The binder covers a helical face of the DUF1798 family protein from Caldibacillus debilis, along with the acidic, proline-containing tail that follows the last helix. It is an antibody Fv, whose heavy and light chain residues are marked H: and L:. Target residues have no prefix, and numbering runs sequentially along each chain, not by an antibody scheme.

Target sequence: MADIPKLAQLTKELLHYLKETDEIFQEVKRKGEKRDFYTEVKPYCDRLHGVVSRWKDLAAEWQREAKPKNIFPVQIENTAENFNTIAVQAFYPETSYKRFKHHASSIHYILEKMLAELEGDSADEKSPPSA

Starting binder: VH: EVQLVESGGDLVKPGGSLKLSCAASGFTFSSQRMSWVRQTPDKRLEWVATITARGSITYYPDTVKGRFTISRDNAKNTLYLQMSSLKSEDTAMYYCTRSFRTPENPIGTMAYWGQGTSVTVSS VL: NIMMTQSPSSLAVSAGEKVTMNCKSSQSLLLDDDYGKYLAWYQQKPGQSPKLLIYWASTRASGVPDRFTGSGSGTDFTLTISSVQTEDLAVYYCHQNLFFPPETFGGGTKLEIK

Structure prediction before any mutation:
Amino acid sequence: MADIPKLAQLTKELLHYLKETDEIFQEVKRKGEKRDFYTEVKPYCDRLHGVVSRWKDLAAEWQREAKPKNIFPVQIENTAENFNTIAVQAFYPETSYKRFKHHASSIHYILEKMLAELEGDSADEKSPPSA
Amino acid sequence: EVQLVESGGDLVKPGGSLKLSCAASGFTFSSQRMSWVRQTPDKRLEWVATITARGSITYYPDTVKGRFTISRDNAKNTLYLQMSSLKSEDTAMYYCTRSFRTPENPIGTMAYWGQGTSVTVSS
Amino acid sequence: NIMMTQSPSSLAVSAGEKVTMNCKSSQSLLLDDDYGKYLAWYQQKPGQSPKLLIYWASTRASGVPDRFTGSGSGTDFTLTISSVQTEDLAVYYCHQNLFFPPETFGGGTKLEIK
């Protein structure tokens, strides 16, 4: 049985990393200066890769057991791959702003969907009223 | 019916603090993501904070990060915004909002708004 | 951060006229094949809170009259009122929630009735 509290914790950690990765990219893009690979990029990406890897394994186990209606195995795999990719790309000013933000938004969407499922958040099924 | 009623707006001096409340009814508060949005005197709208249903994650724009804290008490069906180090730029009408969300779109759209509470930061 | 630009900033029309107002995002609001899911329009009448008018770019909220039509995708979005009524006097705001944070609003279009 997948450890739901641990998966939720890892999902929240990844949401924090996503925010930090976006902040790094904004700063790198603004300054036009890449950061030092050995003292900044590699240590950051190694830490993030570790969290992504643990999340991916536990999320895949959970998906097989719980079979959530709207979260598919390929989405978990793509999210992990995309996160590892943008974690590196965030440090380079030549990275496309549009492509980076689009990938970050896609990752964000899946992590938020997973967190809502893990925490039992309600969804609305009726059209919202206009007052 | 969904009702959101804000309170706690006041006149405060720069550097001061203020805590806003939003009383929620007509829905299962503990299952819903909640936000604060403010409207400045020039009528611009600015999203200010979001909190997840269980309070485990909060989001802020850079303009208020470190100064504002969104929180909730699910036993009392109440949303809060603790504001500190207030600046004149924080003068606004503050609205409590609840999203309309579907399983396919977990971020949702701010479909439910209170009437607002007014905050003025002035010497 | 993503900018939402509305035009015109204000306009005045006679009741019964058709109006069109525009919202442009600094980046495409397309995610995969999910056209327009992240753009909303709000109406704020004088002295009132904003109210959701259109969500997912083109879907009217419950109770919104069919004279209000949202359209567009990608970067360019339009709100059209086919025959303006006096009660449509308001400021109209577009809003995006695709790009992680902040959620952002346009500067508004003020509609006045002559």

All structures and binding outcomes here are computed, not measured. At the outset, CDR-H2 lies near K12 and E119, CDR-H3 reaches from Y109 to P129, and the light chain meets both the stretch from Y97 to H108 and the tip of the tail. Each step makes one edit to the template, meaning the best design so far, and is compared with it.

Is the interaction with the target likely to be reinforced by H:Q32K?

Prediction: Yes, likely reinforced. In CDR-H1, the glutamine only grazes S122 and D124. Lysine forms a salt bridge with D124 and a hydrogen bond to the S122 backbone. Nearby, H:R101 trades its bond to that backbone for a salt bridge with D121. A positive charge appears to suit this acidic stretch, outweighing some lost light chain contacts. The edit joins the template.

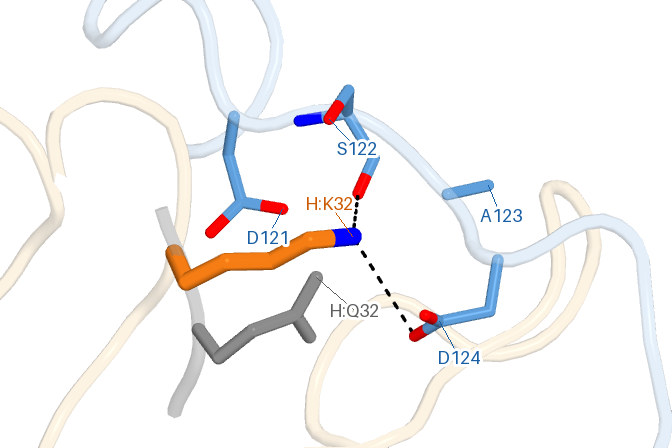
H:Q32K beside D121, S122, A123 and D124, with the old side chain in gray, the new one in orange and target residues in blue. These views use one predicted model apiece and draw its polar contacts as dashes; the text counts only contacts that most of the models share.

Does H:R101K damage the interface between binder and target?

Prediction: Yes, binding likely suffers badly. This CDR-H3 arginine forms a salt bridge with D121, bonds to its backbone and packs against A123. Lysine keeps the salt bridge and the main-chain bonds to D124, but loses the D121 backbone bond and the A123 packing. Charge alone seems insufficient, perhaps because arginine's broad guanidinium group can serve several partners at once. The template keeps arginine.

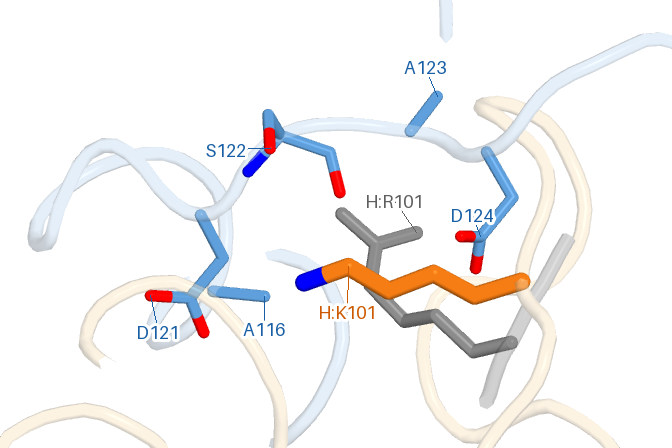
H:R101K with A116, D121, S122, A123 and D124.

Does H:G55S improve binding to the target?

Prediction: No, it makes binding worse. The backbone of this CDR-H2 glycine donates or accepts a hydrogen bond with E119, whereas serine makes no lasting target contact. Glycine allows backbone angles that other residues find costly, so the loop may need it to meet E119. The edit is dropped.

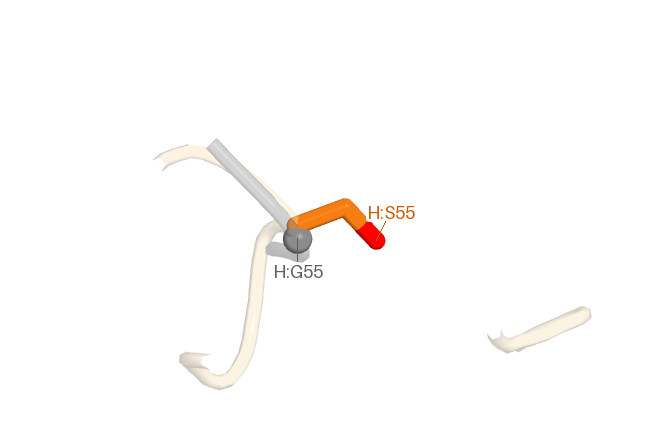
H:G55S, with the old binder overlaid on the new pose and no target residue near enough to draw.

What does H:R54Y do to affinity for the target?

Prediction: It reduces it sharply. Also in CDR-H2, H:R54 packs against E119 and shares hydrogen bonds with it, one through its own backbone and one to the target's. Tyrosine keeps only the packing. A rigid, neutral ring is probably a poor substitute for a flexible, positive hydrogen bond donor at this acidic helix end. Arginine stays.

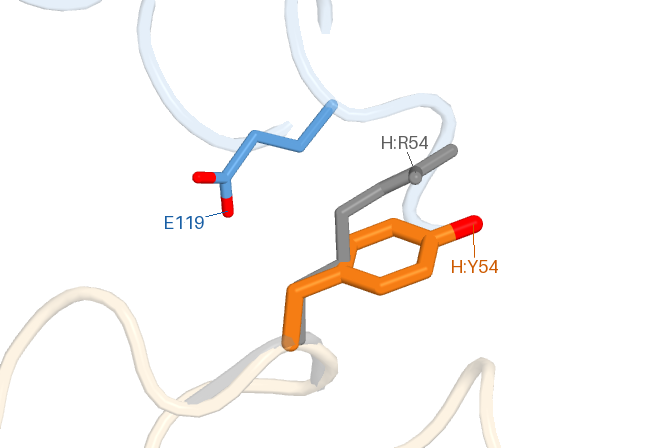
H:R54Y next to E119, with the old binder overlaid on the new pose.

Is L:Y55V likely to strengthen the interaction?

Prediction: No, it likely undermines it. Both tyrosine and valine at this framework position rest against P128. With valine, L:S62 loses a backbone hydrogen bond to S130, although it gains packing on P129 and L:L31 gains packing on Y109. The contacts explain this only partly, but aromatic rings stack well on proline, and valine offers less surface. The template is unchanged.

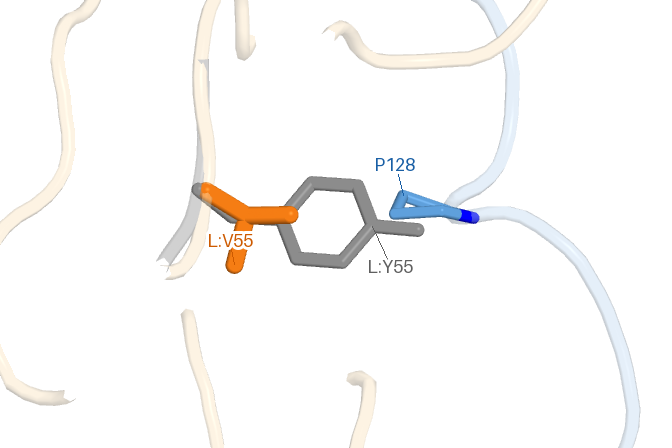
L:Y55V against P128, with the old binder overlaid on the new pose.

Would H:P103E harm the interface?

Prediction: No, it likely benefits binding. Proline at this CDR-H3 position simply packs against A123. Glutamate preserves that contact and adds a hydrogen bond to N70, in a separate target loop. Meanwhile, H:R54 shifts its bond from the backbone of E119 to that of L118. The gain plausibly comes from giving the N70 amide a polar partner. The edit is carried forward alongside H:Q32K.

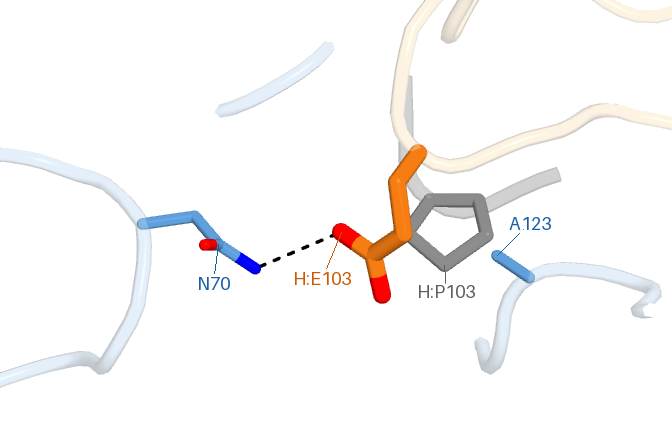
H:P103E with N70 and A123.

Does H:E103W make for better binding?

Prediction: No, it makes binding much worse. Tryptophan at the same CDR-H3 position packs against N70, K113 and A123 but gives up the hydrogen bond to N70. Elsewhere, H:R33 loses its backbone bond to D121, and H:A53 loses its hold on E119. Since the small proline also lacks the N70 bond, the bulky ring may do further harm by unsettling neighboring contacts. Glutamate remains.

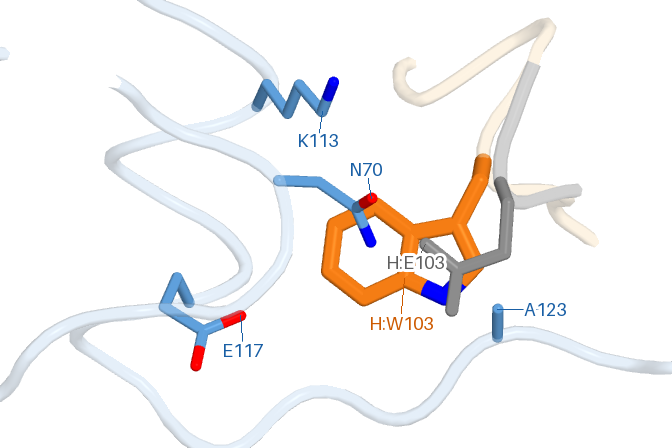
H:E103W among N70, K113, E117 and A123.

How does L:F99S affect affinity?

Prediction: It lowers it greatly. In the template, this CDR-L3 phenylalanine packs against D22. Serine merely brushes K101 and S105, and the binder shifts on the target. Heavy chain bonds from H:S31 to S122, H:R33 to D121 and H:T52 to E119 disappear, despite new ones from H:R54. The large ring probably helps seat the whole Fv, which a small polar side chain cannot do. The edit is set aside.

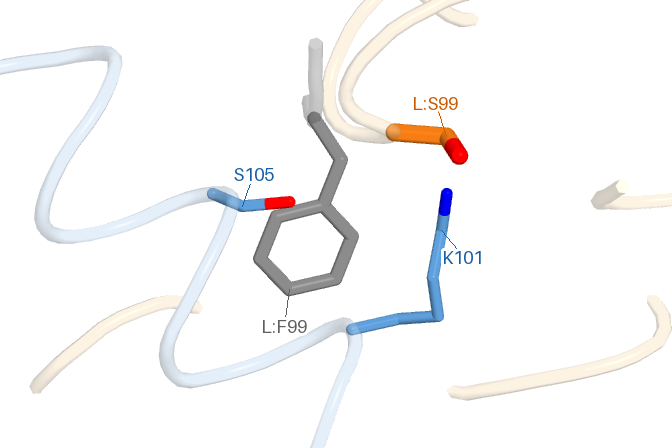
L:F99S near K101 and S105, with the old binder overlaid on the new pose.

Is the interaction likely to be reinforced by H:S56I?

Prediction: Yes, it likely is. The CDR-H2 serine offers a hydrogen bond to E119. Isoleucine packs against P5, A8 and E119, while its backbone bonds to Q9 and E119. A branched hydrophobic side chain seems to suit the nonpolar patch on the first helix, and the main chain keeps a polar link to E119. The edit enters the template with H:Q32K and H:P103E.

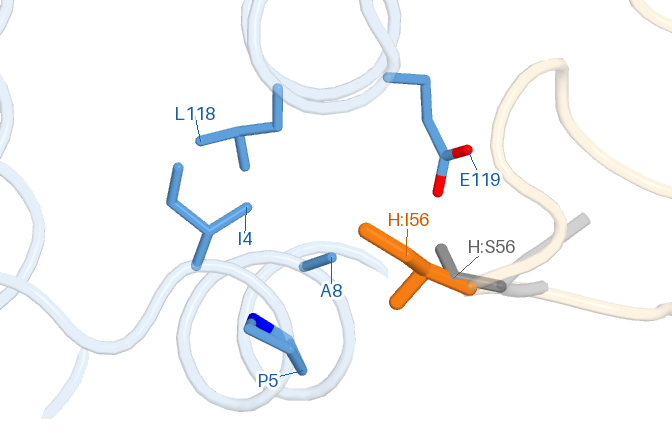
H:S56I with I4, P5, A8, L118 and E119.

Does L:D32S damage the interface?

Prediction: No, binding likely holds about level. This CDR-L1 aspartate hydrogen bonds to H102 and packs against it, while serine sits only loosely near K101, H102 and S105. The lost bond seems to be worth little, perhaps because water can satisfy these polar groups equally well. With no clear gain, the template keeps aspartate.

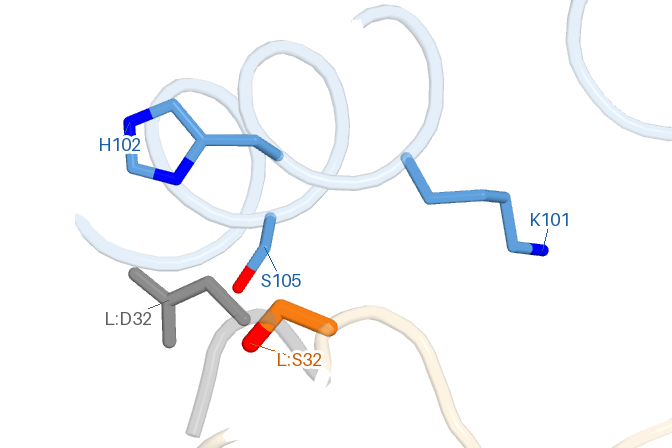
L:D32S beside K101, H102 and S105.

Does L:P101L improve binding?

Prediction: No, it weakens it. The backbone of this CDR-L3 proline accepts a hydrogen bond from K19. Leucine makes only glancing contact there, and H:K32 also loses a bond to S122. Proline's ring may hold the loop so that its carbonyl faces the lysine. Proline is retained.

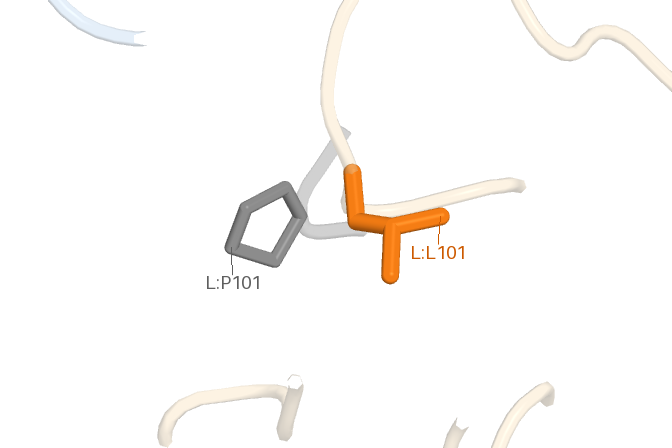
L:P101L, with no target residue close enough to show.

What does L:D33N do to affinity?

Prediction: It leaves it roughly alone. The CDR-L1 aspartate has no stable contact with the target, and asparagine only skims H102 and S105. L:A61 picks up packing on S130. Removing a charge that has no partner apparently matters little, and the edit is not adopted.

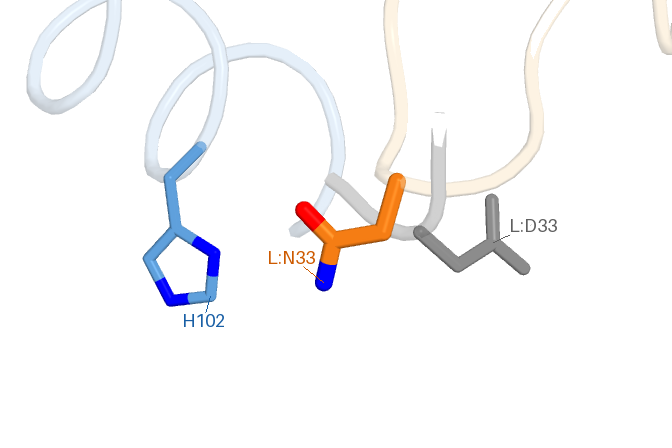
L:D33N near H102.

Is H:R101Y likely to strengthen the interaction?

Prediction: No, it likely undermines it severely. Tyrosine in CDR-H3 packs along D121, S122 and A123, bonds to the S122 backbone and keeps the main-chain links to D124. However, it loses both the salt bridge with D121 and the bond to that residue's backbone, and H:R33 lets go of D121 too. Lysine and tyrosine both miss the D121 backbone, which suggests that arginine's combination of charge and hydrogen bonding is what counts. Arginine stays.

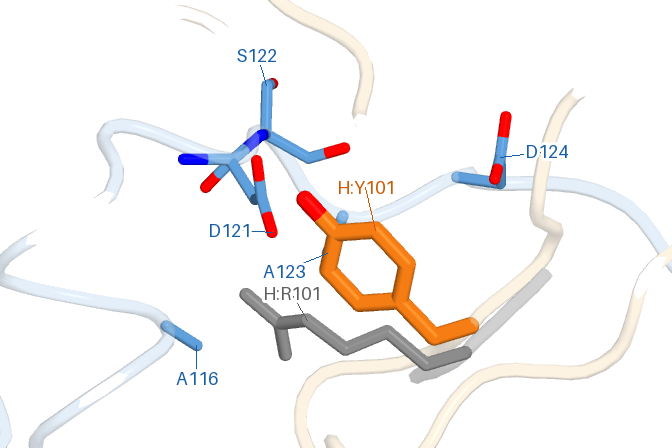
H:R101Y with A116, D121, S122, A123 and D124.

Would L:L30V harm the interface?

Prediction: No, binding likely stays much the same. This CDR-L1 leucine hardly reaches K101, and the shorter valine has no consistent target contact. New packing of H:Y112 on P128 and L:Y35 on S106 brings no clear benefit. The position seems peripheral, and the template keeps leucine.

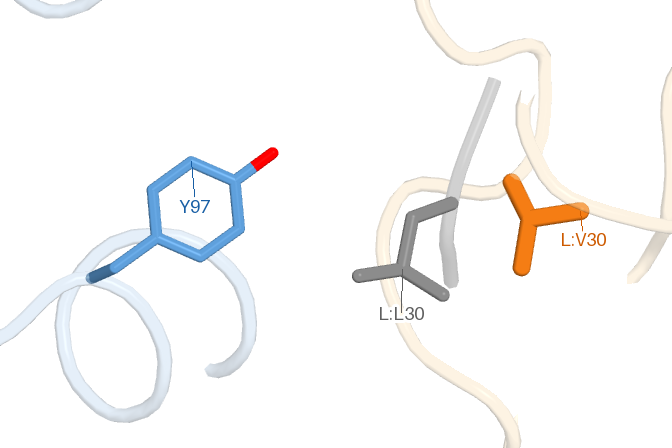
L:L30V near Y97.

Which design comes out best overall?

It is H:Q32K+H:S56I+H:P103E, which is predicted to bind far better than the starting binder, with a confidently modelled interface.

Final binder: VH: EVQLVESGGDLVKPGGSLKLSCAASGFTFSSKRMSWVRQTPDKRLEWVATITARGIITYYPDTVKGRFTISRDNAKNTLYLQMSSLKSEDTAMYYCTRSFRTEENPIGTMAYWGQGTSVTVSS VL: NIMMTQSPSSLAVSAGEKVTMNCKSSQSLLLDDDYGKYLAWYQQKPGQSPKLLIYWASTRASGVPDRFTGSGSGTDFTLTISSVQTEDLAVYYCHQNLFFPPETFGGGTKLEIK

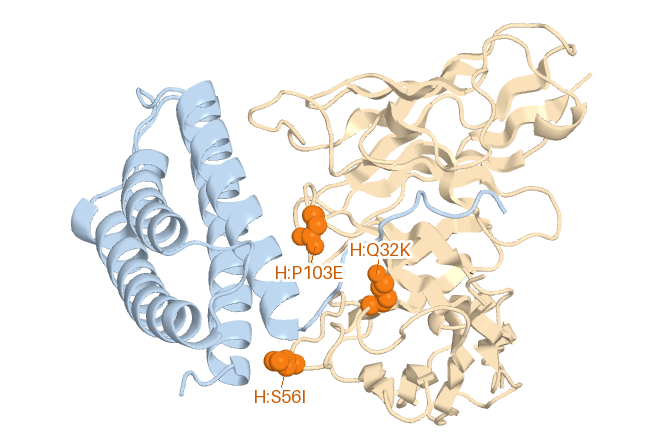
The whole final complex, with the target in pale blue, the binder in pale orange and the side chains that differ from the start as orange spheres.

What does this target want from a binder?

The predictions favor positive side chains along the acidic tail: lysine at H:32 for S122 and D124, and specifically arginine at H:101 for D121. Around E119 they favor arginine at H:54 and glycine at H:55, with a hydrophobic isoleucine at H:56 covering P5 and A8. At H:103, a glutamate that reaches N70 is preferred. On the light chain, they favor tyrosine at L:55 against P128, proline at L:101 beside K19, and phenylalanine at L:99, which in the final model rests against L18, K19, D22 and H108.

L:30, L:32 and L:33 appear tolerant of the modest edits tried. The models argue against shrinking the light chain's aromatic anchors, replacing the glycine at H:55 or the proline at L:101, and trading the hydrogen bonds at H:54, H:101 or H:103 for bulky rings.